The target was a helix-turn-helix transcriptional regulator from Zoogloea, or possibly one domain of it. Its binding site was mostly helical and combined a cluster of arginines with polar and hydrophobic side chains.

Target sequence: MWEDRIVCRLRNSSYRRRNGLDAAAAFGKVLRRLRRQRGLTQEQLGLESDLRRTYVSVLELGRQQPSLTTILKLAAALGEPPGALVDLAADELRRGHHKPRQS

Starting minibinder, 79 residues: ETLIEKLERMLDEGEGHYEFAQALENGEDIEEEPPEEVDQAIQAAAEELKAEAGDEEDEDDVFDYVLELFLYLARRRRQ

Modelled complex:
Amino acid sequence: MWEDRIVCRLRNSSYRRRNGLDAAAAFGKVLRRLRRQRGLTQEQLGLESDLRRTYVSVLELGRQQPSLTTILKLAAALGEPPGALVDLAADELRRGHHKPRQS
Amino acid sequence: ETLIEKLERMLDEGEGHYEFAQALENGEDIEEEPPEEVDQAIQAAAEELKAEAGDEEDEDDVFDYVLELFLYLARRRRQ
Repeated sequence: MWEDRIVCRLRNSSYRRRNGLDAAAAFGKVLRRLRRQRGLTQEQLGLESDLRRTYVSVLELGRQQPSLTTILKLAAALGEPPGALVDLAADELRRGHHKPRQS
Repeated sequence: ETLIEKLERMLDEGEGHYEFAQALENGEDIEEEPPEEVDQAIQAAAEELKAEAGDEEDEDDVFDYVLELFLYLARRRRQ
């Protein structure tokens, strides 16, 4: 089934994130969540933030950490202060690091 | 022509396609925009796949899948 193949590959991407869990992955999850909450497609967010849609996808997939400039562009496009994006990414890092080590 | 065959042609024929994919796989900073040809080609392939997948699949999830597959195919060529 076509749908099964797509879903399996997307799940595998998420699973692989555990071995490379980091700020880029956390930011990507936050970005996708906020974009969807605003009802924006990746293309619409790209247009609003002056970024290519492919780059929005790269960020949401956790394949790159955004620069400060990129964070500012995304925050403006999403109507969020840039501090909120960083705070939310930090929250995602804590969830992704559930029981990594006690110290 | 299958999706894989189309993506392989992009890697063979597209200006900058392979270099873009290599930079991402190597963890290099790509703050610069992807080459316009890469962006357009991935978008076109994703639109075709979305048409086959139907309304059940989110457009952005389909785009992400095509991009991931493109990068995977590029990595296989490093041998």

All structures and binding effects were predicted by computation, and none was measured. Each variant was built from and compared with the template, the best design up to that point. Mutated residues belong to the binder, and their contact partners to the target.

The first variant combined p.Glu31Asn and p.Asp60Tyr. Loop residue Glu31 had hydrogen-bonded to target Ser67, while Asp60, in helix 4, had formed salt bridges with Arg35 and Arg53 and contacted Thr41 and Gln42. The binder was now predicted to bind less readily. The pose shifted, Asn31 had no steady partner, and Tyr60 contacted Arg36 and Gln42. Binder Asp58 and Asp61 also lost their salt bridges to target Arg36, so poorer charge pairing was a likely cause.

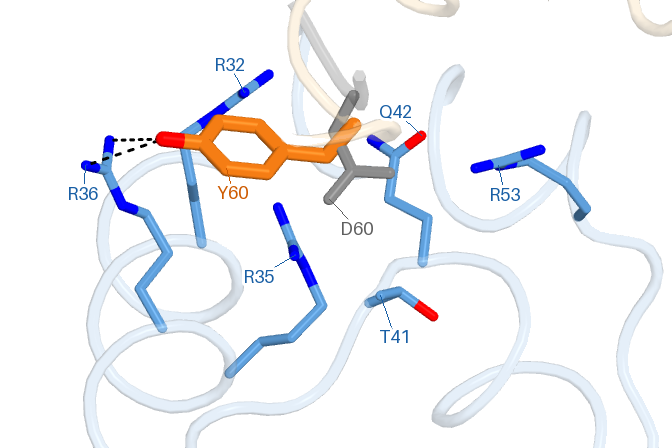
Position 60 in p.Asp60Tyr near target Arg35, Arg36, Gln42 and Arg53, with the old side chain gray, the new one orange and target residues blue. Dashes in these pictures mark polar contacts in a single prediction; the text goes by what most predictions agree on, which may be fewer bonds.

Mutations p.Ile30Trp and p.Asp61Met replaced a loop residue lying against target Tyr55 and a helix 4 carboxylate paired with Arg32 and Arg36. In this binder, they reduced predicted binding. In a shifted pose, Trp30 only grazed Gln64 and Met61 only grazed Arg36. The indole may have been too bulky, and methionine could not pair with a charge.

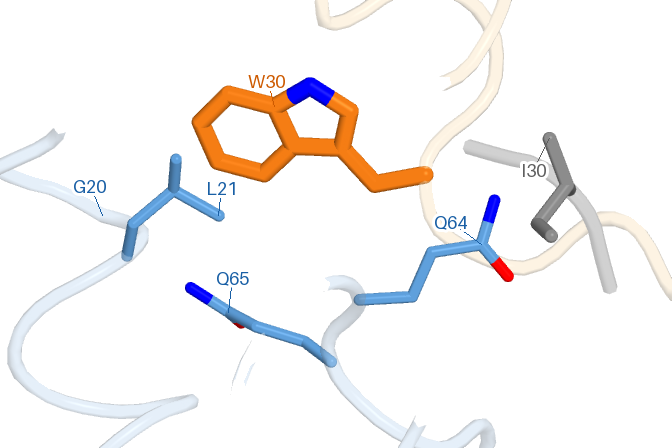
Mutation p.Ile30Trp near target Gln64 and Gln65, with the old binder laid onto the new pose.

Mutations p.Glu36Met, p.Gln43Phe and p.Glu68Val came together. In helix 3, Glu36 had brushed target Arg52 and Gln43 had hydrogen-bonded to Arg53; in helix 4, Glu68 had contacted Leu61 and paired with Arg63. Computed affinity went down. Met36 rested on Arg52 and Val68 still met Leu61, but the hydrogen bond and salt bridge were gone, and the added packing apparently did not compensate.

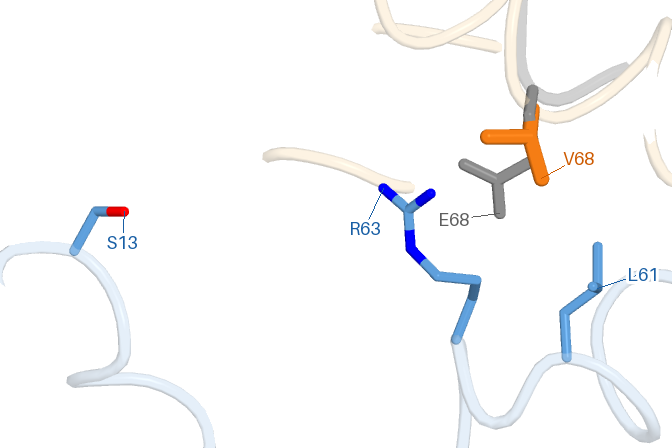
Mutation p.Glu68Val near target Leu61 and Arg63.

The next variant carried p.Glu25Val, p.Pro34Ile and p.Leu71Tyr. Glu25, in helix 2, had paired with target Arg63, loop residue Pro34 had lain against Arg52 and Thr54, and Leu71, in helix 4, had scarcely reached Arg63. The mutations strengthened modelled binding, and the variant became the template. Val25 had no steady contact, but Ile34 extended its packing to Tyr55, and Tyr71 lay against Arg63. The pose shifted, giving binder Asp39 a salt bridge to target Arg52. These gains plausibly outweighed the lost contacts, although no mutation could be credited alone.

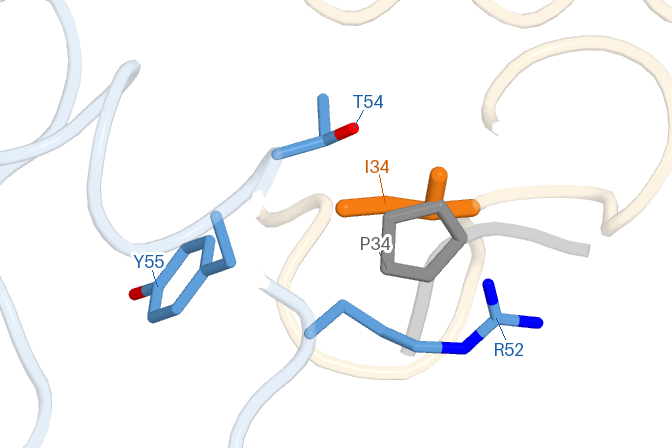
Mutation p.Pro34Ile near target Arg52, Thr54 and Tyr55.

Mutations p.Asp60Asn and p.Leu67Asn altered helix 4, where Asp60 had bridged target Arg35 and Arg53 and Leu67 had covered Ser57, Val58 and Leu61. Next to the template, this variant was predicted to bind far worse. It could not be placed reliably on the target. Removing a charge while making a hydrophobic contact polar probably undermined the center of the interface.

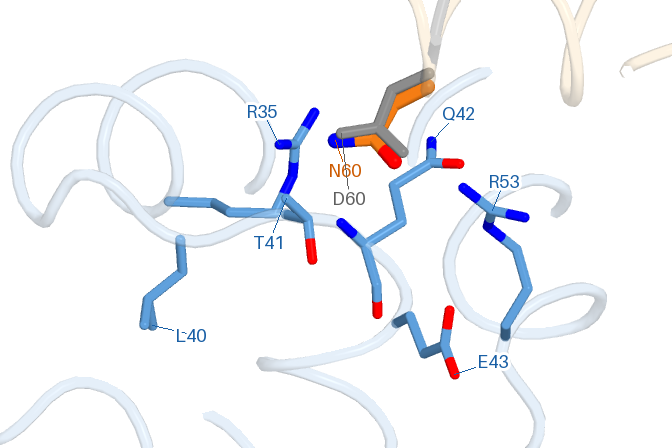
Mutation p.Asp60Asn near target Arg35, Gln42 and Arg53, with the variant laid onto the earlier pose.

Mutations p.Glu28Asp and p.Ile34Glu fell in the loop, where the Glu28 backbone had bonded to target Gln64 and Ile34 had contacted Arg52, Thr54 and Tyr55. With the template as baseline, they lowered predicted affinity. Asp28 kept its backbone bond, and Glu34 retained the packing while adding hydrogen bonds to Arg52 and Tyr55. The contacts did not explain the decline, though partly burying a carboxylate may have been costly.

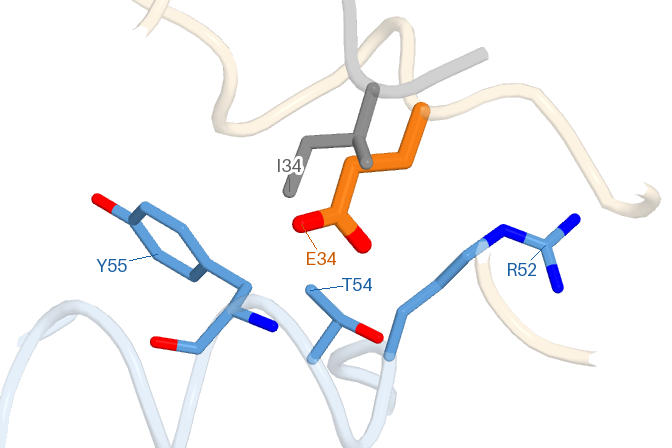
Mutation p.Ile34Glu near target Arg52, Thr54 and Tyr55.

Mutations p.Asp58Glu and p.Asp60Gln changed the loop partner of target Arg36 and the helix 4 partner of Arg35 and Arg53. The binder was now expected to bind much less readily. Glu58 hardly reached Arg36 despite retaining its charge, and Gln60 only packed against Gln42. The lost salt bridges were the likely cause.

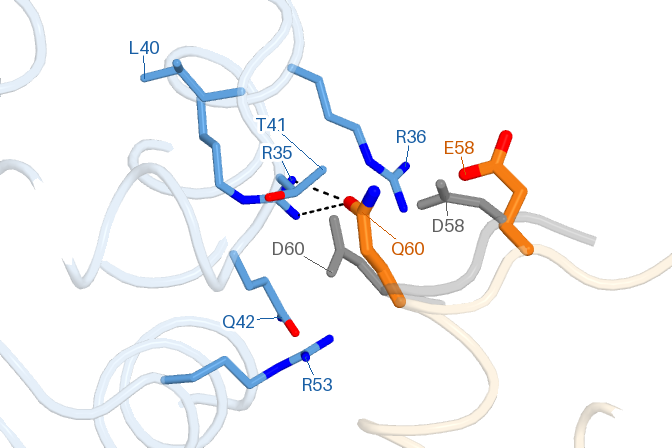
Mutations p.Asp60Gln and p.Asp58Glu near target Arg35, Arg36, Gln42 and Arg53.

Another variant combined p.Gln43Glu, p.Asp60Leu and p.Tyr65Trp. Gln43 had bonded to target Arg53, Asp60 had paired with Arg35 and Arg53, and Tyr65, in helix 4, had lacked a steady partner. Here the mutations greatly reduced predicted binding. Binder Glu43 sat near the like-charged target Glu43, Leu60 only brushed Arg36, and Trp65 remained unengaged. Repulsion may have compounded the loss of charge at position 60.

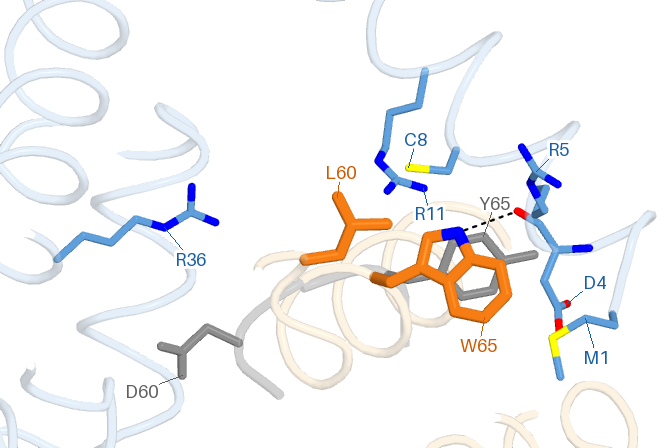
Mutations p.Asp60Leu and p.Tyr65Trp with target Asp4, Arg5, Cys8, Arg11 and Arg36, the old binder laid onto the new pose.

Mutations p.Ile30Val and p.Arg75Glu were tested together. Ile30 had packed against target Tyr55, Val58 and Gln64, with a backbone bond to Gln64, while Arg75, in helix 4, had made no lasting contact. Computed affinity stayed about level, and the template was retained. Val30 lost only Val58, Glu75 stayed free, and binder Tyr65 reached target Ile6 and Leu10. The smaller branched side chain seemed adequate.

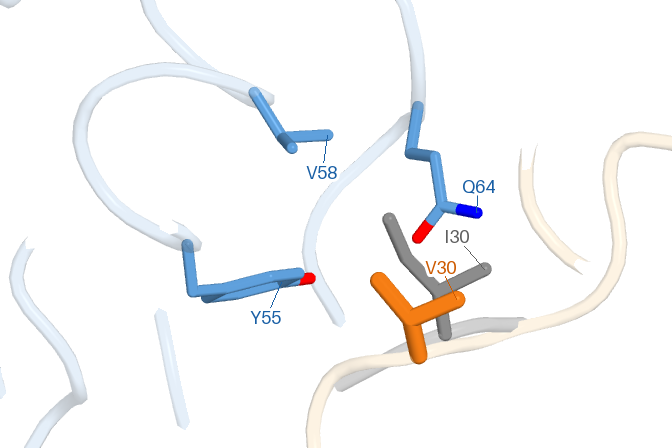
Mutation p.Ile30Val near target Tyr55, Val58 and Gln64.

Mutations p.Leu24Phe and p.Ile30Lys replaced a helix 2 residue resting on target Val58 and the loop residue covering Tyr55, Val58 and Gln64. They weakened modelled binding. The pose moved, and Phe24 still met Val58, but Lys30 made only a glancing contact with Gln64. A long, charged side chain probably suited this patch poorly.

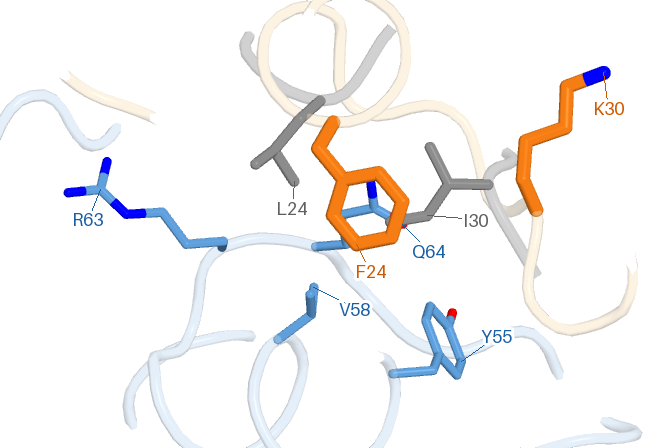
Mutations p.Leu24Phe and p.Ile30Lys near target Tyr55, Val58, Arg63 and Gln64.

Mutations p.Asp39Tyr and p.Asp61Tyr followed. Asp39, in helix 3, had paired with target Arg52 and hydrogen-bonded to Thr54, and Asp61 had paired with Arg36. Compared with the template, the variant was predicted to bind far worse. No dependable pose emerged, plausibly because bulky neutral rings could not replace compact carboxylates beside the arginines.

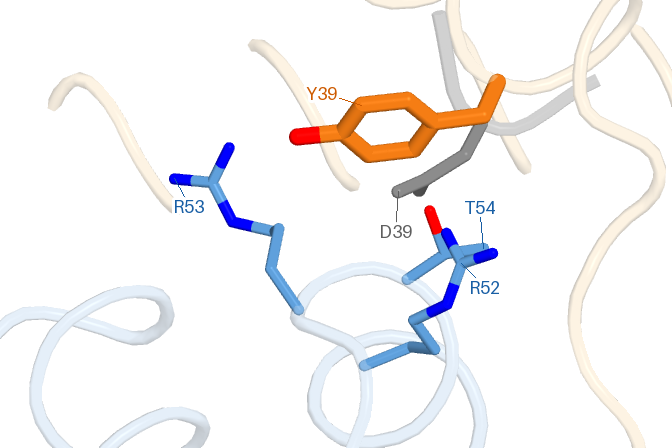
Mutation p.Asp39Tyr near target Arg52, Arg53 and Thr54, with the variant laid onto the earlier pose.

Mutations p.Asp64Tyr and p.Glu68Lys both lay in helix 4. Asp64 had paired with target Arg32, bonded to Gln42 and Ser57, and sat near Leu61 and Glu60; Glu68 had paired with Arg63. Relative to the template, predicted affinity fell sharply. The pose shifted, and both new residues merely packed against Leu61. Any relief of repulsion from Glu60 was apparently outweighed by the lost polar network and a positive charge near Arg63.

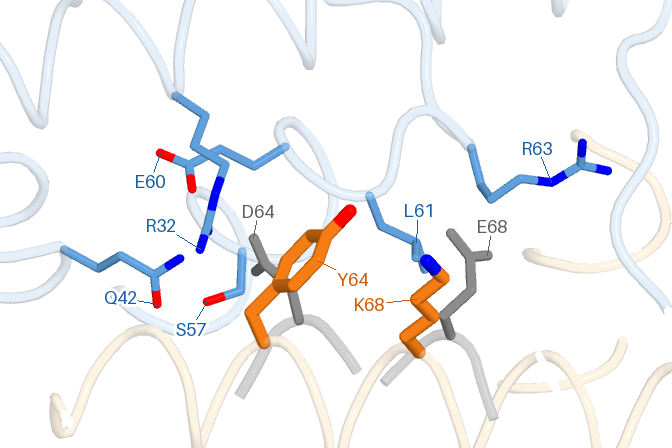
Mutations p.Asp64Tyr and p.Glu68Lys near target Arg32, Gln42, Ser57, Glu60, Leu61 and Arg63.

Mutation p.Ile30Val was then paired with p.Pro35Gly. Ile30 had covered target Tyr55, Val58 and Gln64, and loop residue Pro35 had just grazed Arg52. The binder was now predicted to bind more readily and became the template. Val30 preserved the isoleucine's contacts, Gly35 still only grazed Arg52, and binder Asp39 regained a bond to the target Thr54 backbone. Because the earlier Val30 variant had been neutral, added loop flexibility from glycine was a plausible but unproven contributor.

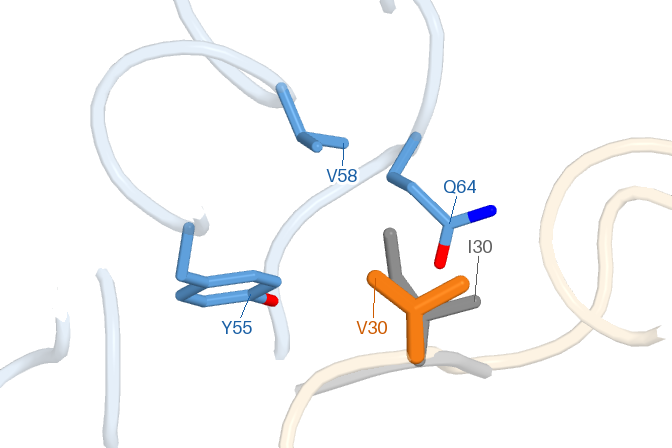
Mutation p.Ile30Val near target Tyr55, Val58 and Gln64.

Mutations p.Gly27Thr and p.Ile34Tyr also affected the loop. Gly27 had brushed target Gln64, while Ile34 had packed against Arg52, Thr54 and Tyr55 and formed a backbone bond to Arg52. In this binder, they markedly reduced computed binding. Thr27 remained marginal, Tyr34 scarcely reached Arg52, and binder Val30 lost target Val58. The ring probably did not fit where isoleucine had.

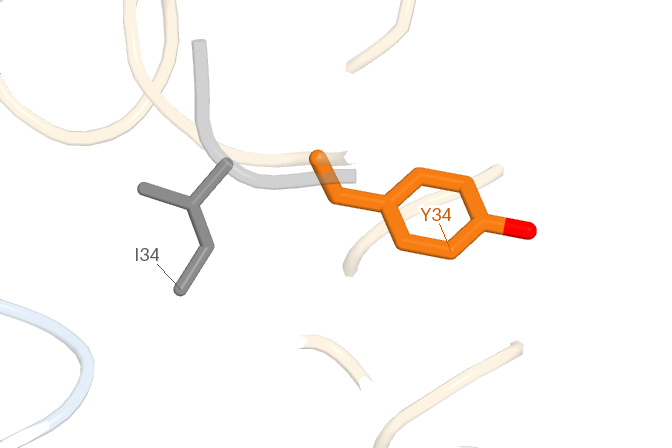
Mutation p.Ile34Tyr with the old binder laid onto the new pose and no target residue close enough to be drawn.

Mutations p.Asp29Pro and p.Glu33Leu replaced loop residues with little direct role: Asp29 had skimmed target Tyr55 and Gln64, and Glu33 had no steady partner in the template. Predicted affinity went up, and both mutations were carried forward. Pro29 only brushed Gln64 and Leu33 stayed free; elsewhere, binder Tyr71 gained a hydrogen bond to target Arg63 and Val30 lost Val58. The contacts explained little, although proline may have steadied the loop.

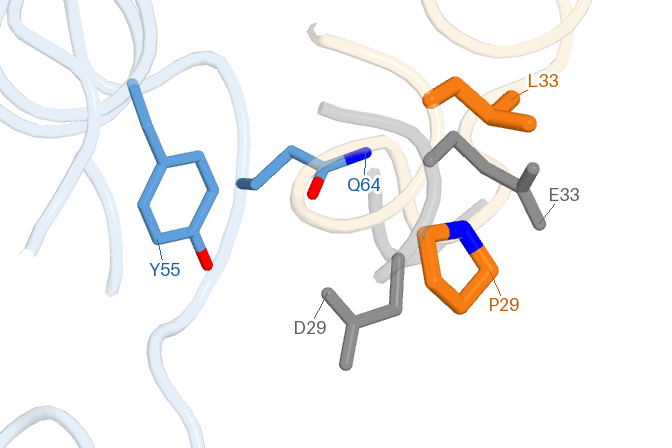
Mutations p.Asp29Pro and p.Glu33Leu with target Tyr55 and Gln64.

Mutations p.Ala53Leu, in helix 3, and p.Arg76Glu, in helix 4, changed residues then lacking steady target contacts. They left modelled binding essentially as it was and were not kept. Leu53 reached target Glu3 while Glu76 stayed free, and this peripheral packing seemed to add little.

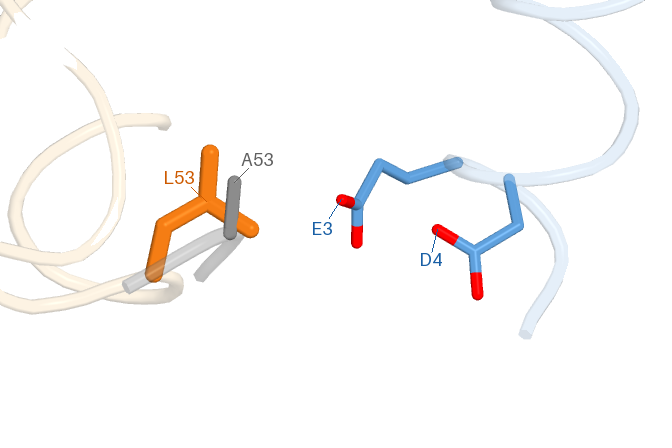
Mutation p.Ala53Leu near target Glu3 and Asp4.

Mutation p.Arg76Glu was also combined with p.Val38Ile, in helix 3; neither original residue had engaged the target steadily. The variant was predicted to bind about as well as the template, which was retained. Neither replacement gained a contact, consistent with positions outside the interface.

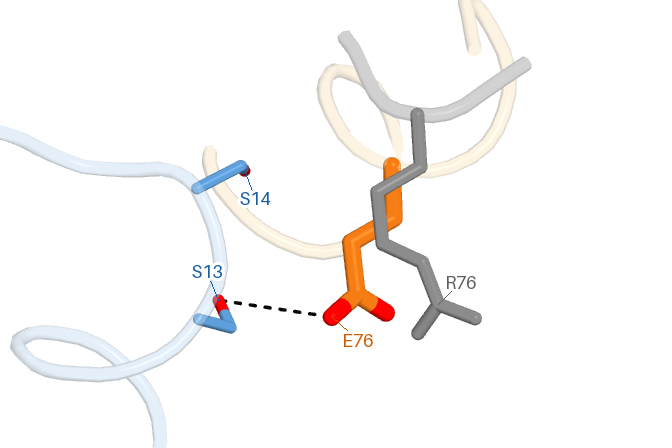
Mutation p.Arg76Glu near target Ser13 and Ser14.

Mutations p.Glu1Pro, p.Ile4Val and p.Glu15Pro altered the amino terminus, helix 1 and helix 2, all at positions without lasting target contacts. They kept predicted affinity near baseline and were not adopted. The new residues stayed unengaged. Binder Tyr71 lost its hydrogen bond to target Arg63, suggesting that this bond was not decisive.

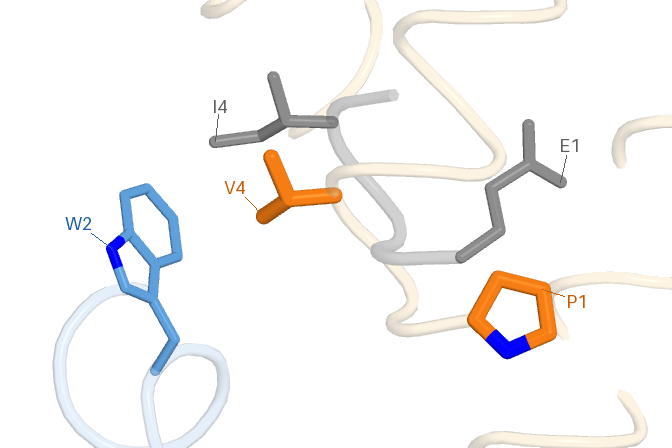
Mutations p.Ile4Val and p.Glu1Pro with target Trp2.

The best design carried p.Glu25Val, p.Asp29Pro, p.Ile30Val, p.Glu33Leu, p.Pro34Ile, p.Pro35Gly and p.Leu71Tyr. It was predicted to bind far better than the starting design, with a confidently modelled interface.

Final sequence: ETLIEKLERMLDEGEGHYEFAQALVNGEPVEELIGEEVDQAIQAAAEELKAEAGDEEDEDDVFDYVLELFYYLARRRRQ

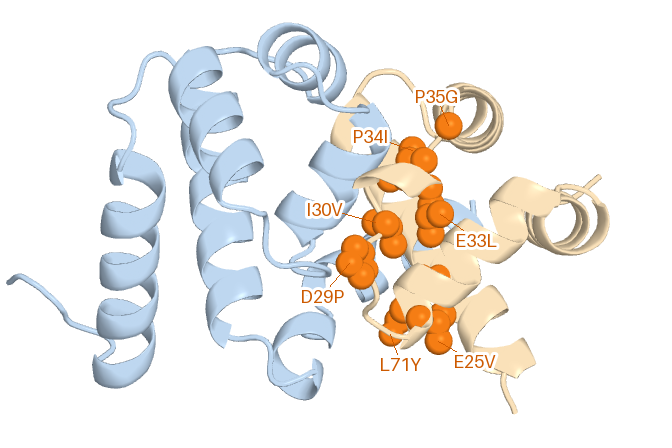
The whole final complex, with the target pale blue, the binder pale orange and side chains that differ from the start as orange spheres.

Although no mutation was tested alone, the predictions favored binder carboxylates facing the target's arginines: Asp60 for Arg35 and Arg53, Asp64 for Arg32, Asp61 for Arg36, Asp39 for Arg52 and Glu68 for Arg63. Binder Gln43 added a neutral hydrogen bond to target Arg53. Beside these polar contacts, binder Phe20, Leu24, Phe63 and Leu67 supplied hydrophobic packing across target Thr54, Ser57, Val58 and Leu61, and Tyr71 lay against Arg63.

In the binder loop, the predictions favored branched aliphatic side chains, valine or isoleucine at position 30 and isoleucine at 34, against target Tyr55 and its neighbors. They disfavored large aromatic or charged residues at those positions, a polar residue at 67, and replacement of the arginine-facing carboxylates, with every variant that changed Asp60 predicted to bind worse.